The target is the putative Nudix hydrolase NudL from Bacillota.

Target sequence: MQIENILNHLRDRTPALMGHKYFKRSSVLIPLVELNGETHILFEVRSKNLRSQPGDVCFPGGRADQDDKHPSHTAIRETTEELGISEQDISDPIPLDYVVNDLGRIIYPFIGRLKSIENIQPSPDEVDHIFTVPLSFFLENEPKKYKVHLEIKPEDNFPYHLIVGGEDYEWHIRTMEELFYQYDDNTIWGLTAKVLNHFISLIDTKKDR

Starting binder: DDDFEPVRKVTVVVWWDGVPDSGDEDNKIRFAVYFDKDNDFRVKKIDKDGNEIDASLAEISMFEKIAEEAGIF

Every structure and every change in binding described here was predicted by computation, and none was measured.

## Design 1: D17->V + E69->Q

The binder mutations D17->V + E69->Q scored about level with the starting design, which remained the current lead. In a loop, valine kept the backbone hydrogen bond to target K147 but lost the hydrogen bond to target H149. On the helix, glutamine replaced a like-charge pairing with target E178 by a hydrogen bond. Binder W16 also gained packing against target Y146, E178 and F180, yet all this brought no net advantage.

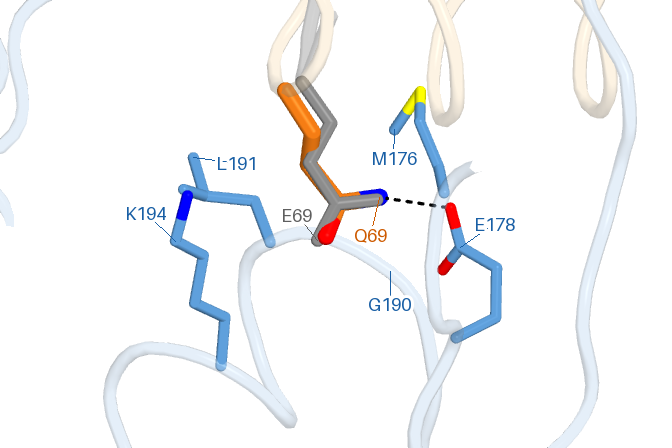
E69->Q is shown with the old side chain in gray, the new one in orange, and target M176, E178, G190, L191 and K194 in blue. Throughout, dashed lines are the polar contacts of just the one model drawn; the text counts only contacts that most of the models share.

## Design 2: E68->D + E69->H

Two helix mutations, E68->D + E69->H, left predicted binding about the same. The shorter aspartate gave up target L191 and hydrogen-bonded to target Q53 and N101. Histidine bonded to target E178 and K194, while binder S61 lost its bond to target D56. Again, removing the acid beside target E178 brought no gain as part of a pair.

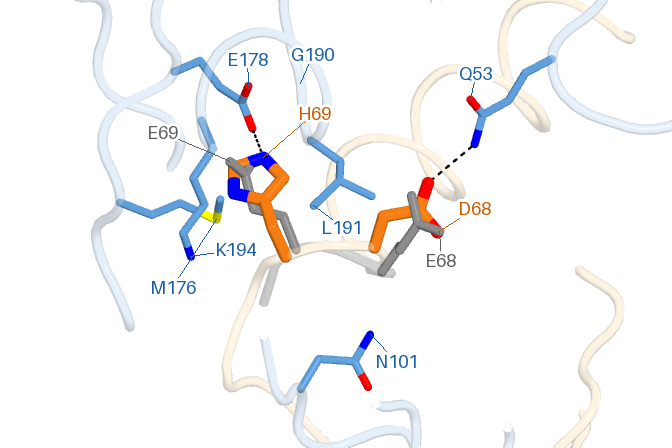
E68->D + E69->H are shown with target Q53, N101, E178, L191 and K194.

## Design 3: I72->L

With I72->L, the design scored on a par with the current lead. In the loop after the helix, isoleucine had touched target I152 and R174. Leucine kept only I152, which suggested that this side chain's contact with R174 was dispensable.

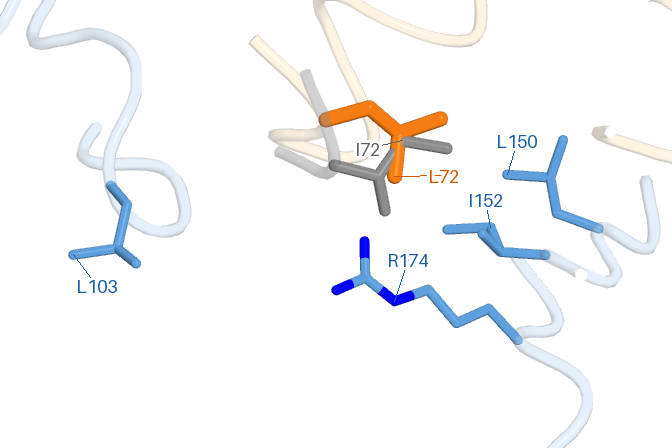
I72->L is shown beside target L103, L150, I152 and R174.

## Design 4: A67->G

A67->G made no appreciable difference to predicted binding. Neither residue at this helix position had a steady contact with the target. Further along, binder I72 slipped off target R174 and binder F73 off target L103, apparently at little cost.

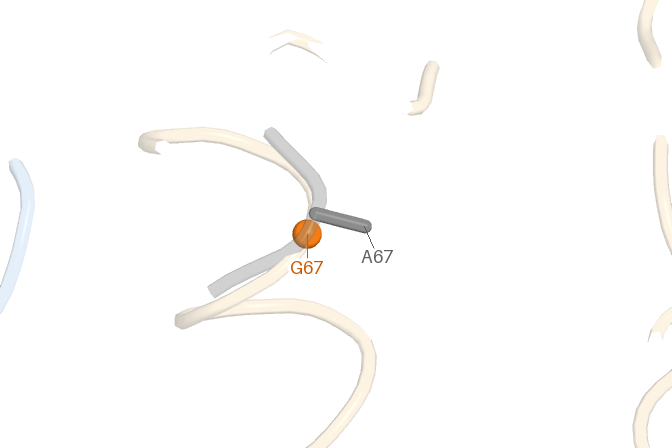
A67->G is shown with no target residue close enough to draw.

## Design 5: W15->V

W15->V was predicted to diminish binding. On the binder's first strand, tryptophan had paired its backbone with target H149 and laid its side chain against target H149, E151 and I173. The mutant could not be placed reliably on the target, so its contacts were unknown. Valine generally suits a strand, but it was probably too small to replace that broad ring.

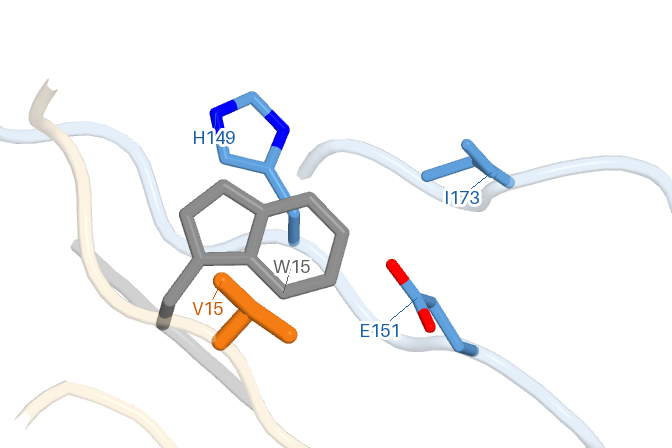
W15->V is shown with target H149, E151 and I173.

## Design 6: S56->T

The S56->T design scored much like the current lead. Threonine added a methyl group at a loop position that made no lasting contact with the target before or after, consistent with the unchanged prediction.

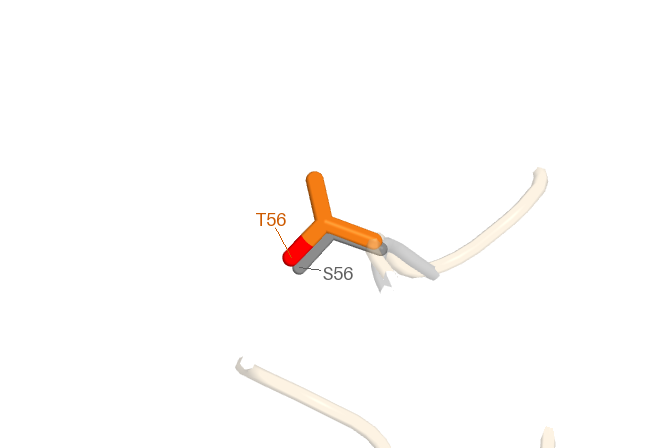
S56->T is shown without target residues, as none lies near enough.

## Design 7: D17->E

Predicted binding held steady with D17->E. The longer acid still hydrogen-bonded to target H149 and rested against both H149 and K147. Its backbone no longer paired with target K147, so that bond seemed expendable while the other contacts remained.

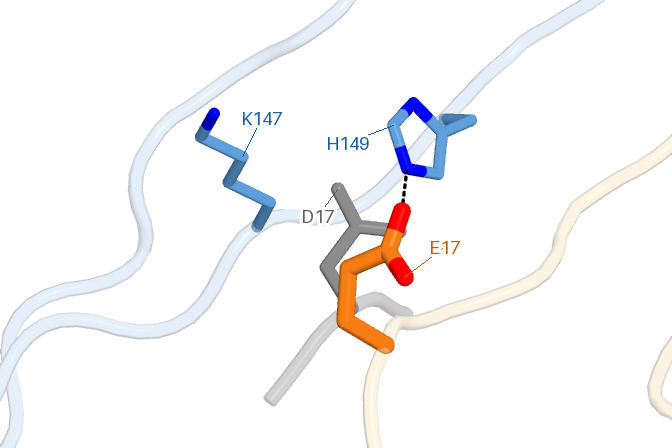
D17->E is shown next to target K147 and H149.

## Design 8: E64->N + I66->F

Together, E64->N + I66->F scored below the current lead. On the helix, E64 had hydrogen-bonded to target S52, and I66 had nestled against target V148, L150 and M176. The model gave no trustworthy arrangement for the new complex. Phenylalanine may have crowded that hydrophobic patch, or asparagine may have fallen short of S52, but the two effects could not be separated.

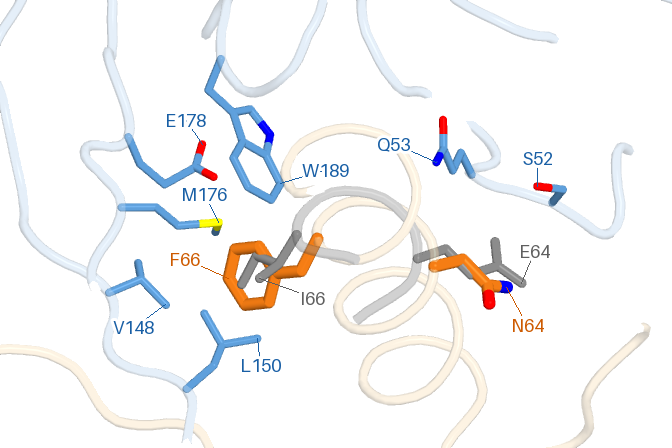
E64->N + I66->F are shown with target S52, V148, L150, M176 and W189.

## Design 9: I72->V

I72->V was predicted neither to boost nor to diminish binding. Like leucine earlier, valine held on to target I152 and let go of target R174. This loop position seemed to accept any of these branched hydrophobic side chains.

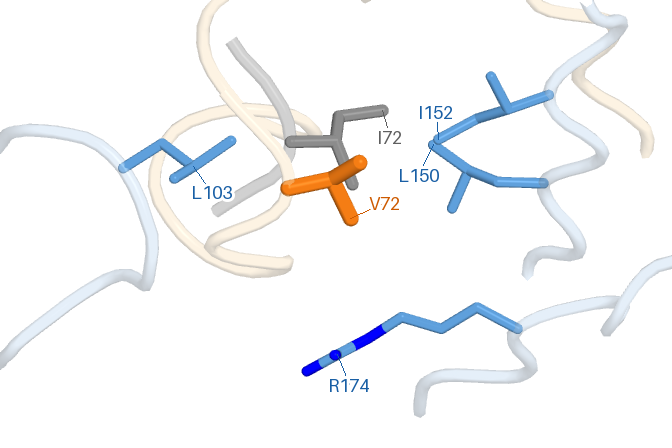
I72->V is shown among target L103, L150, I152 and R174.

## Design 10: V10->I + F73->I

V10->I + F73->I scored far above the starting design and became the current lead. On the first strand, V10 had only grazed the target, whereas the larger isoleucine packed against target I152. At the binder's C-terminus, position 73 exchanged its packing against target L103 for a backbone hydrogen bond to target N101.

Some packing disappeared too: binder V14 left target L150, binder I66 left target M176, and binder I72 left target R174. A snugger strand or a better-seated tail might have helped, but neither mutation was tried alone, and the contacts did not readily explain so large a gain.

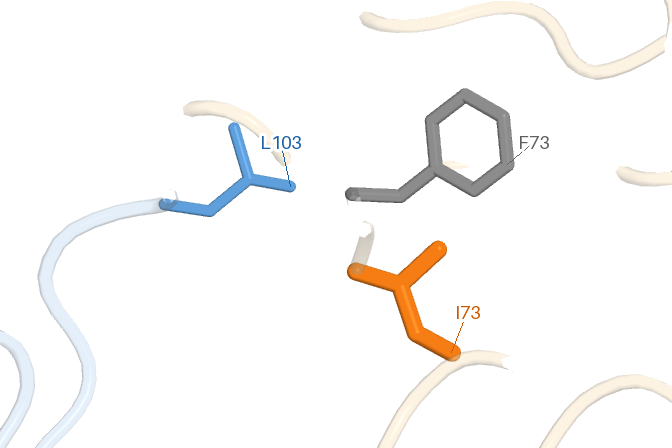
F73->I is shown beside target L103.

## Design 11: D17->N

Made on this new lead, D17->N was predicted to diminish binding. Asparagine kept a hydrogen bond to target H149, but lost the backbone pairing with target K147 and the packing against both residues. Charge alone was an unlikely explanation, since neutral valine had been tolerated in an earlier pair. Aspartate, glutamate and valine had all packed against H149, so the loss of close fit was the likelier cause.

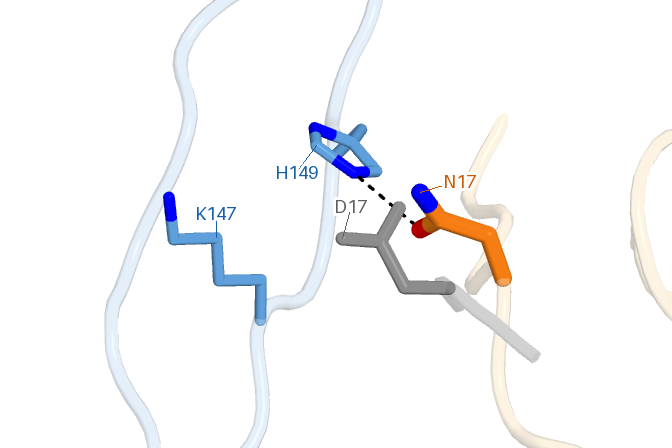
D17->N is shown with target K147 and H149.

## Design 12: G71->L

The G71->L design scored below the current lead. Just past the helix, glycine had only brushed the target loop around N101 and D102, and leucine gained no firmer hold. Among other shifts, binder A70 lost its backbone hydrogen bond to target R174, and binder I66 traded target W189 for M176. Glycine can adopt backbone angles that leucine disfavors, and this turn may have needed them.

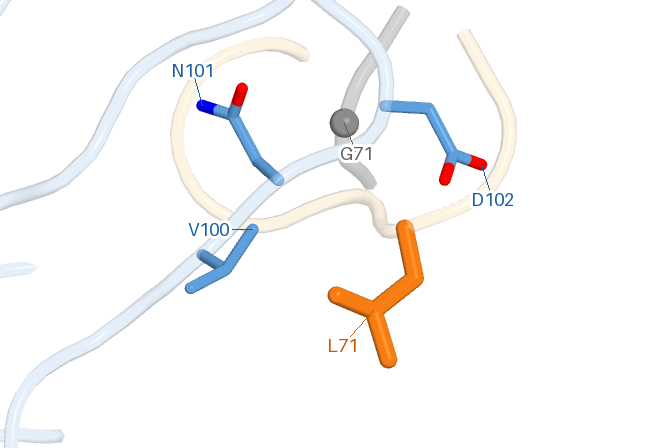
G71->L is shown near target V100, N101 and D102.

## Design 13: L57->Q

L57->Q was predicted to boost binding and was carried forward. Leucine at this helix position had no steady partner on the target, while glutamine lay against target P54. A polar side chain may have suited this edge of the interface, touching the proline while its amide stayed in water. The bond from binder S61 to target D56 vanished without cancelling the gain.

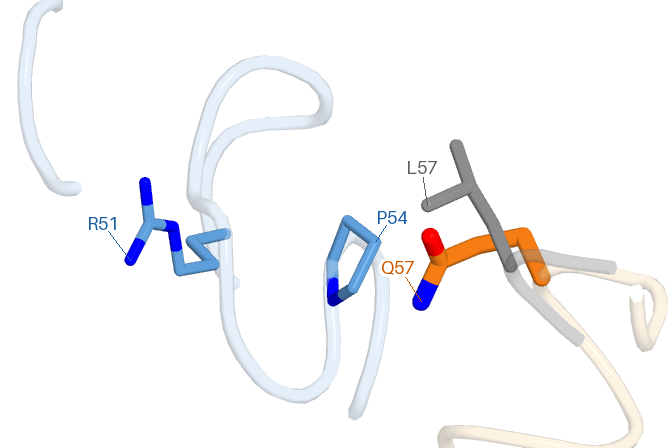
L57->Q is shown with target R51 and P54.

## Design 14: E69->T

E69->T scored about even with the current lead and was not kept. Glutamate had formed a salt bridge with target K194 while sitting near the negatively charged target E178. Threonine gave up the bridge, hydrogen-bonded to E178 and packed against target G190 and L191. Binder W16 meanwhile lost part of its packing, so gains and losses may have balanced.

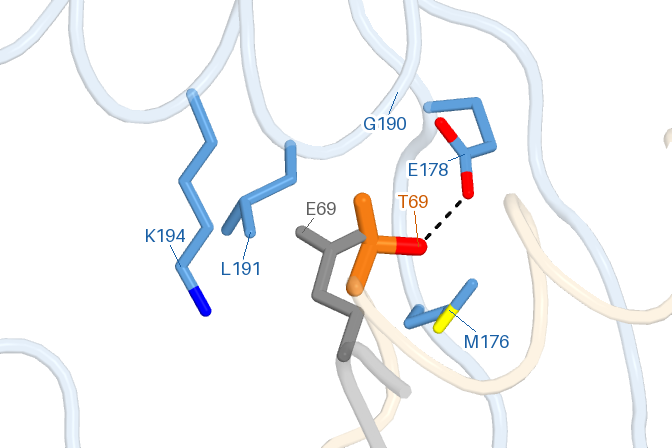
E69->T is shown among target M176, E178, G190, L191 and K194.

## Design 15: K65->Y

K65->Y was predicted to diminish binding sharply. From the helix, lysine had lain against target Q53 and W189 and formed a salt bridge with target D56. Tyrosine touched target W189, G190 and L191, but abandoned Q53 and D56. The new packing appeared to be a poor substitute for the charge pair.

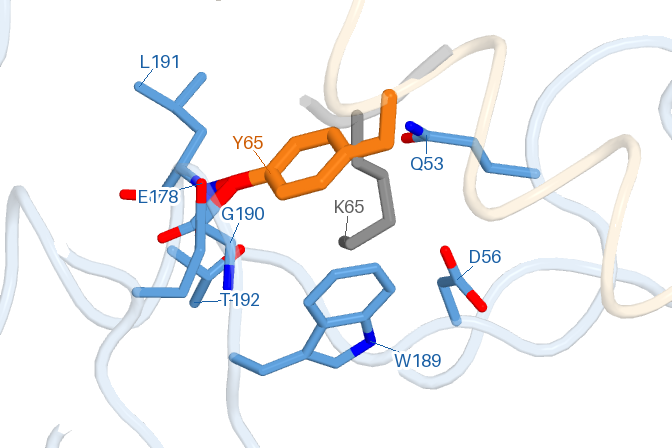
K65->Y is shown with target Q53, D56, W189, G190 and L191.

## Design 16: I66->V

With I66->V, the design scored above the current lead and replaced it. One carbon smaller, valine stayed against target V148 and W189 and released target L150 and M176. Binder V14 regained its contact with L150, and binder K65 lost its packing against target D56 but kept the salt bridge. The smaller side chain may have let helix and strand settle more comfortably on the target.

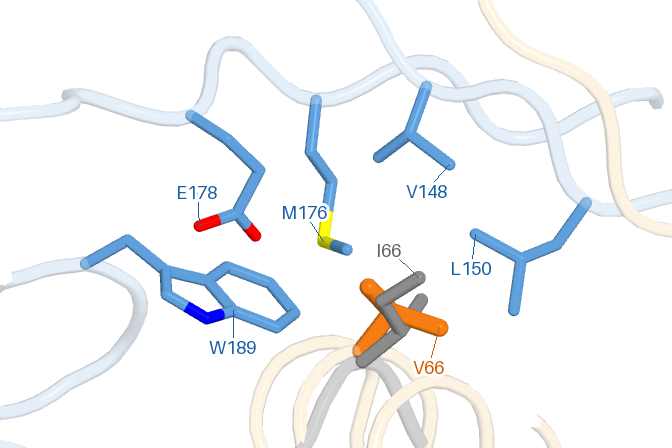
I66->V is shown with target V148, L150, M176, E178 and W189.

## Design 17: W16->L

W16->L scored far below the current lead. From the first strand, tryptophan had reached target Y146, V148, E178, F180 and W189, a largely aromatic pocket. Leucine only skimmed the target's strand, and binder V12 and D17 lost packing as well. Hydrophobic character alone seemed insufficient without the ring's size and shape.

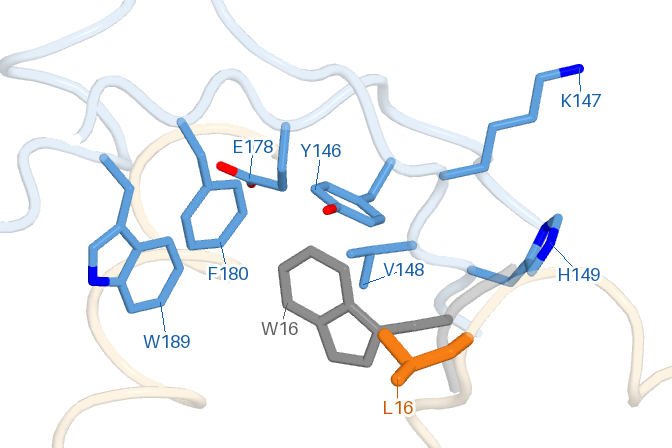
W16->L is shown with target Y146, V148, E178, F180 and W189.

## Design 18: K65->H

K65->H was predicted to diminish binding. Histidine still touched target Q53 and W189, but offered target D56 a hydrogen bond in place of the salt bridge, and binder V14 and V66 lost some packing. Histidine is mostly uncharged at neutral pH. Keeping a weaker link to D56 could explain why it cost less than tyrosine, which kept none.

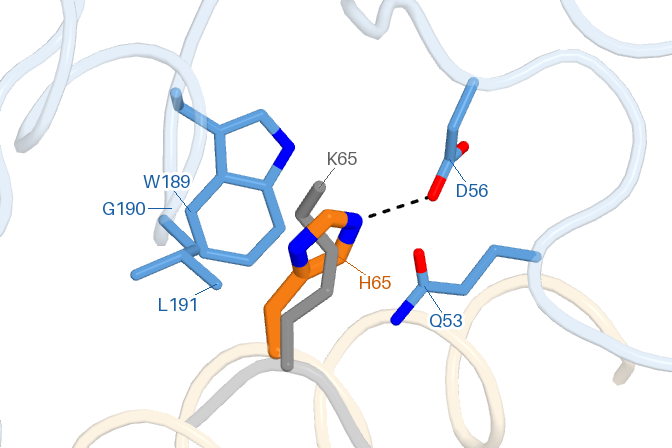
K65->H is shown beside target Q53, D56, W189, G190 and L191.

## The final design

The best design was design 16, which carried V10->I + L57->Q + I66->V + F73->I. It scored far above the start, and its interface was predicted with confidence.

Final binder: DDDFEPVRKITVVVWWDGVPDSGDEDNKIRFAVYFDKDNDFRVKKIDKDGNEIDASQAEISMFEKVAEEAGII

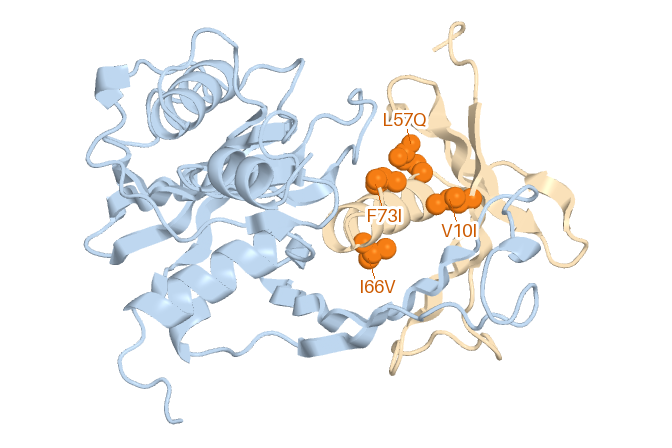
The whole final complex is shown with the target in pale blue, the binder in pale orange, and the side chains that differ from the start as orange spheres.

## What this target wanted

The predictions favored a binder strand paired with the target's backbone, joining binder T11, V13, W15 and D17 to target K153, E151, H149 and K147. They favored large rings on that strand, with binder W15 over target H149 and I173, and binder W16 in the pocket around target Y146, F180 and W189. Binder position 17 seemed to need close packing more than charge.

On the binder's helix, they favored a positive lysine at 65 facing target D56, a compact valine at 66, and glutamine at 57 against target P54. Isoleucines at 10 and 73 were favored as a pair. Binder positions 56, 67, 68, 69 and 72 tolerated the replacements tried, without benefit.

The predictions argued against shrinking either interface tryptophan, replacing binder K65 with tyrosine or histidine, placing asparagine at 17 or leucine at 71, and combining asparagine at 64 with a bulky phenylalanine at 66.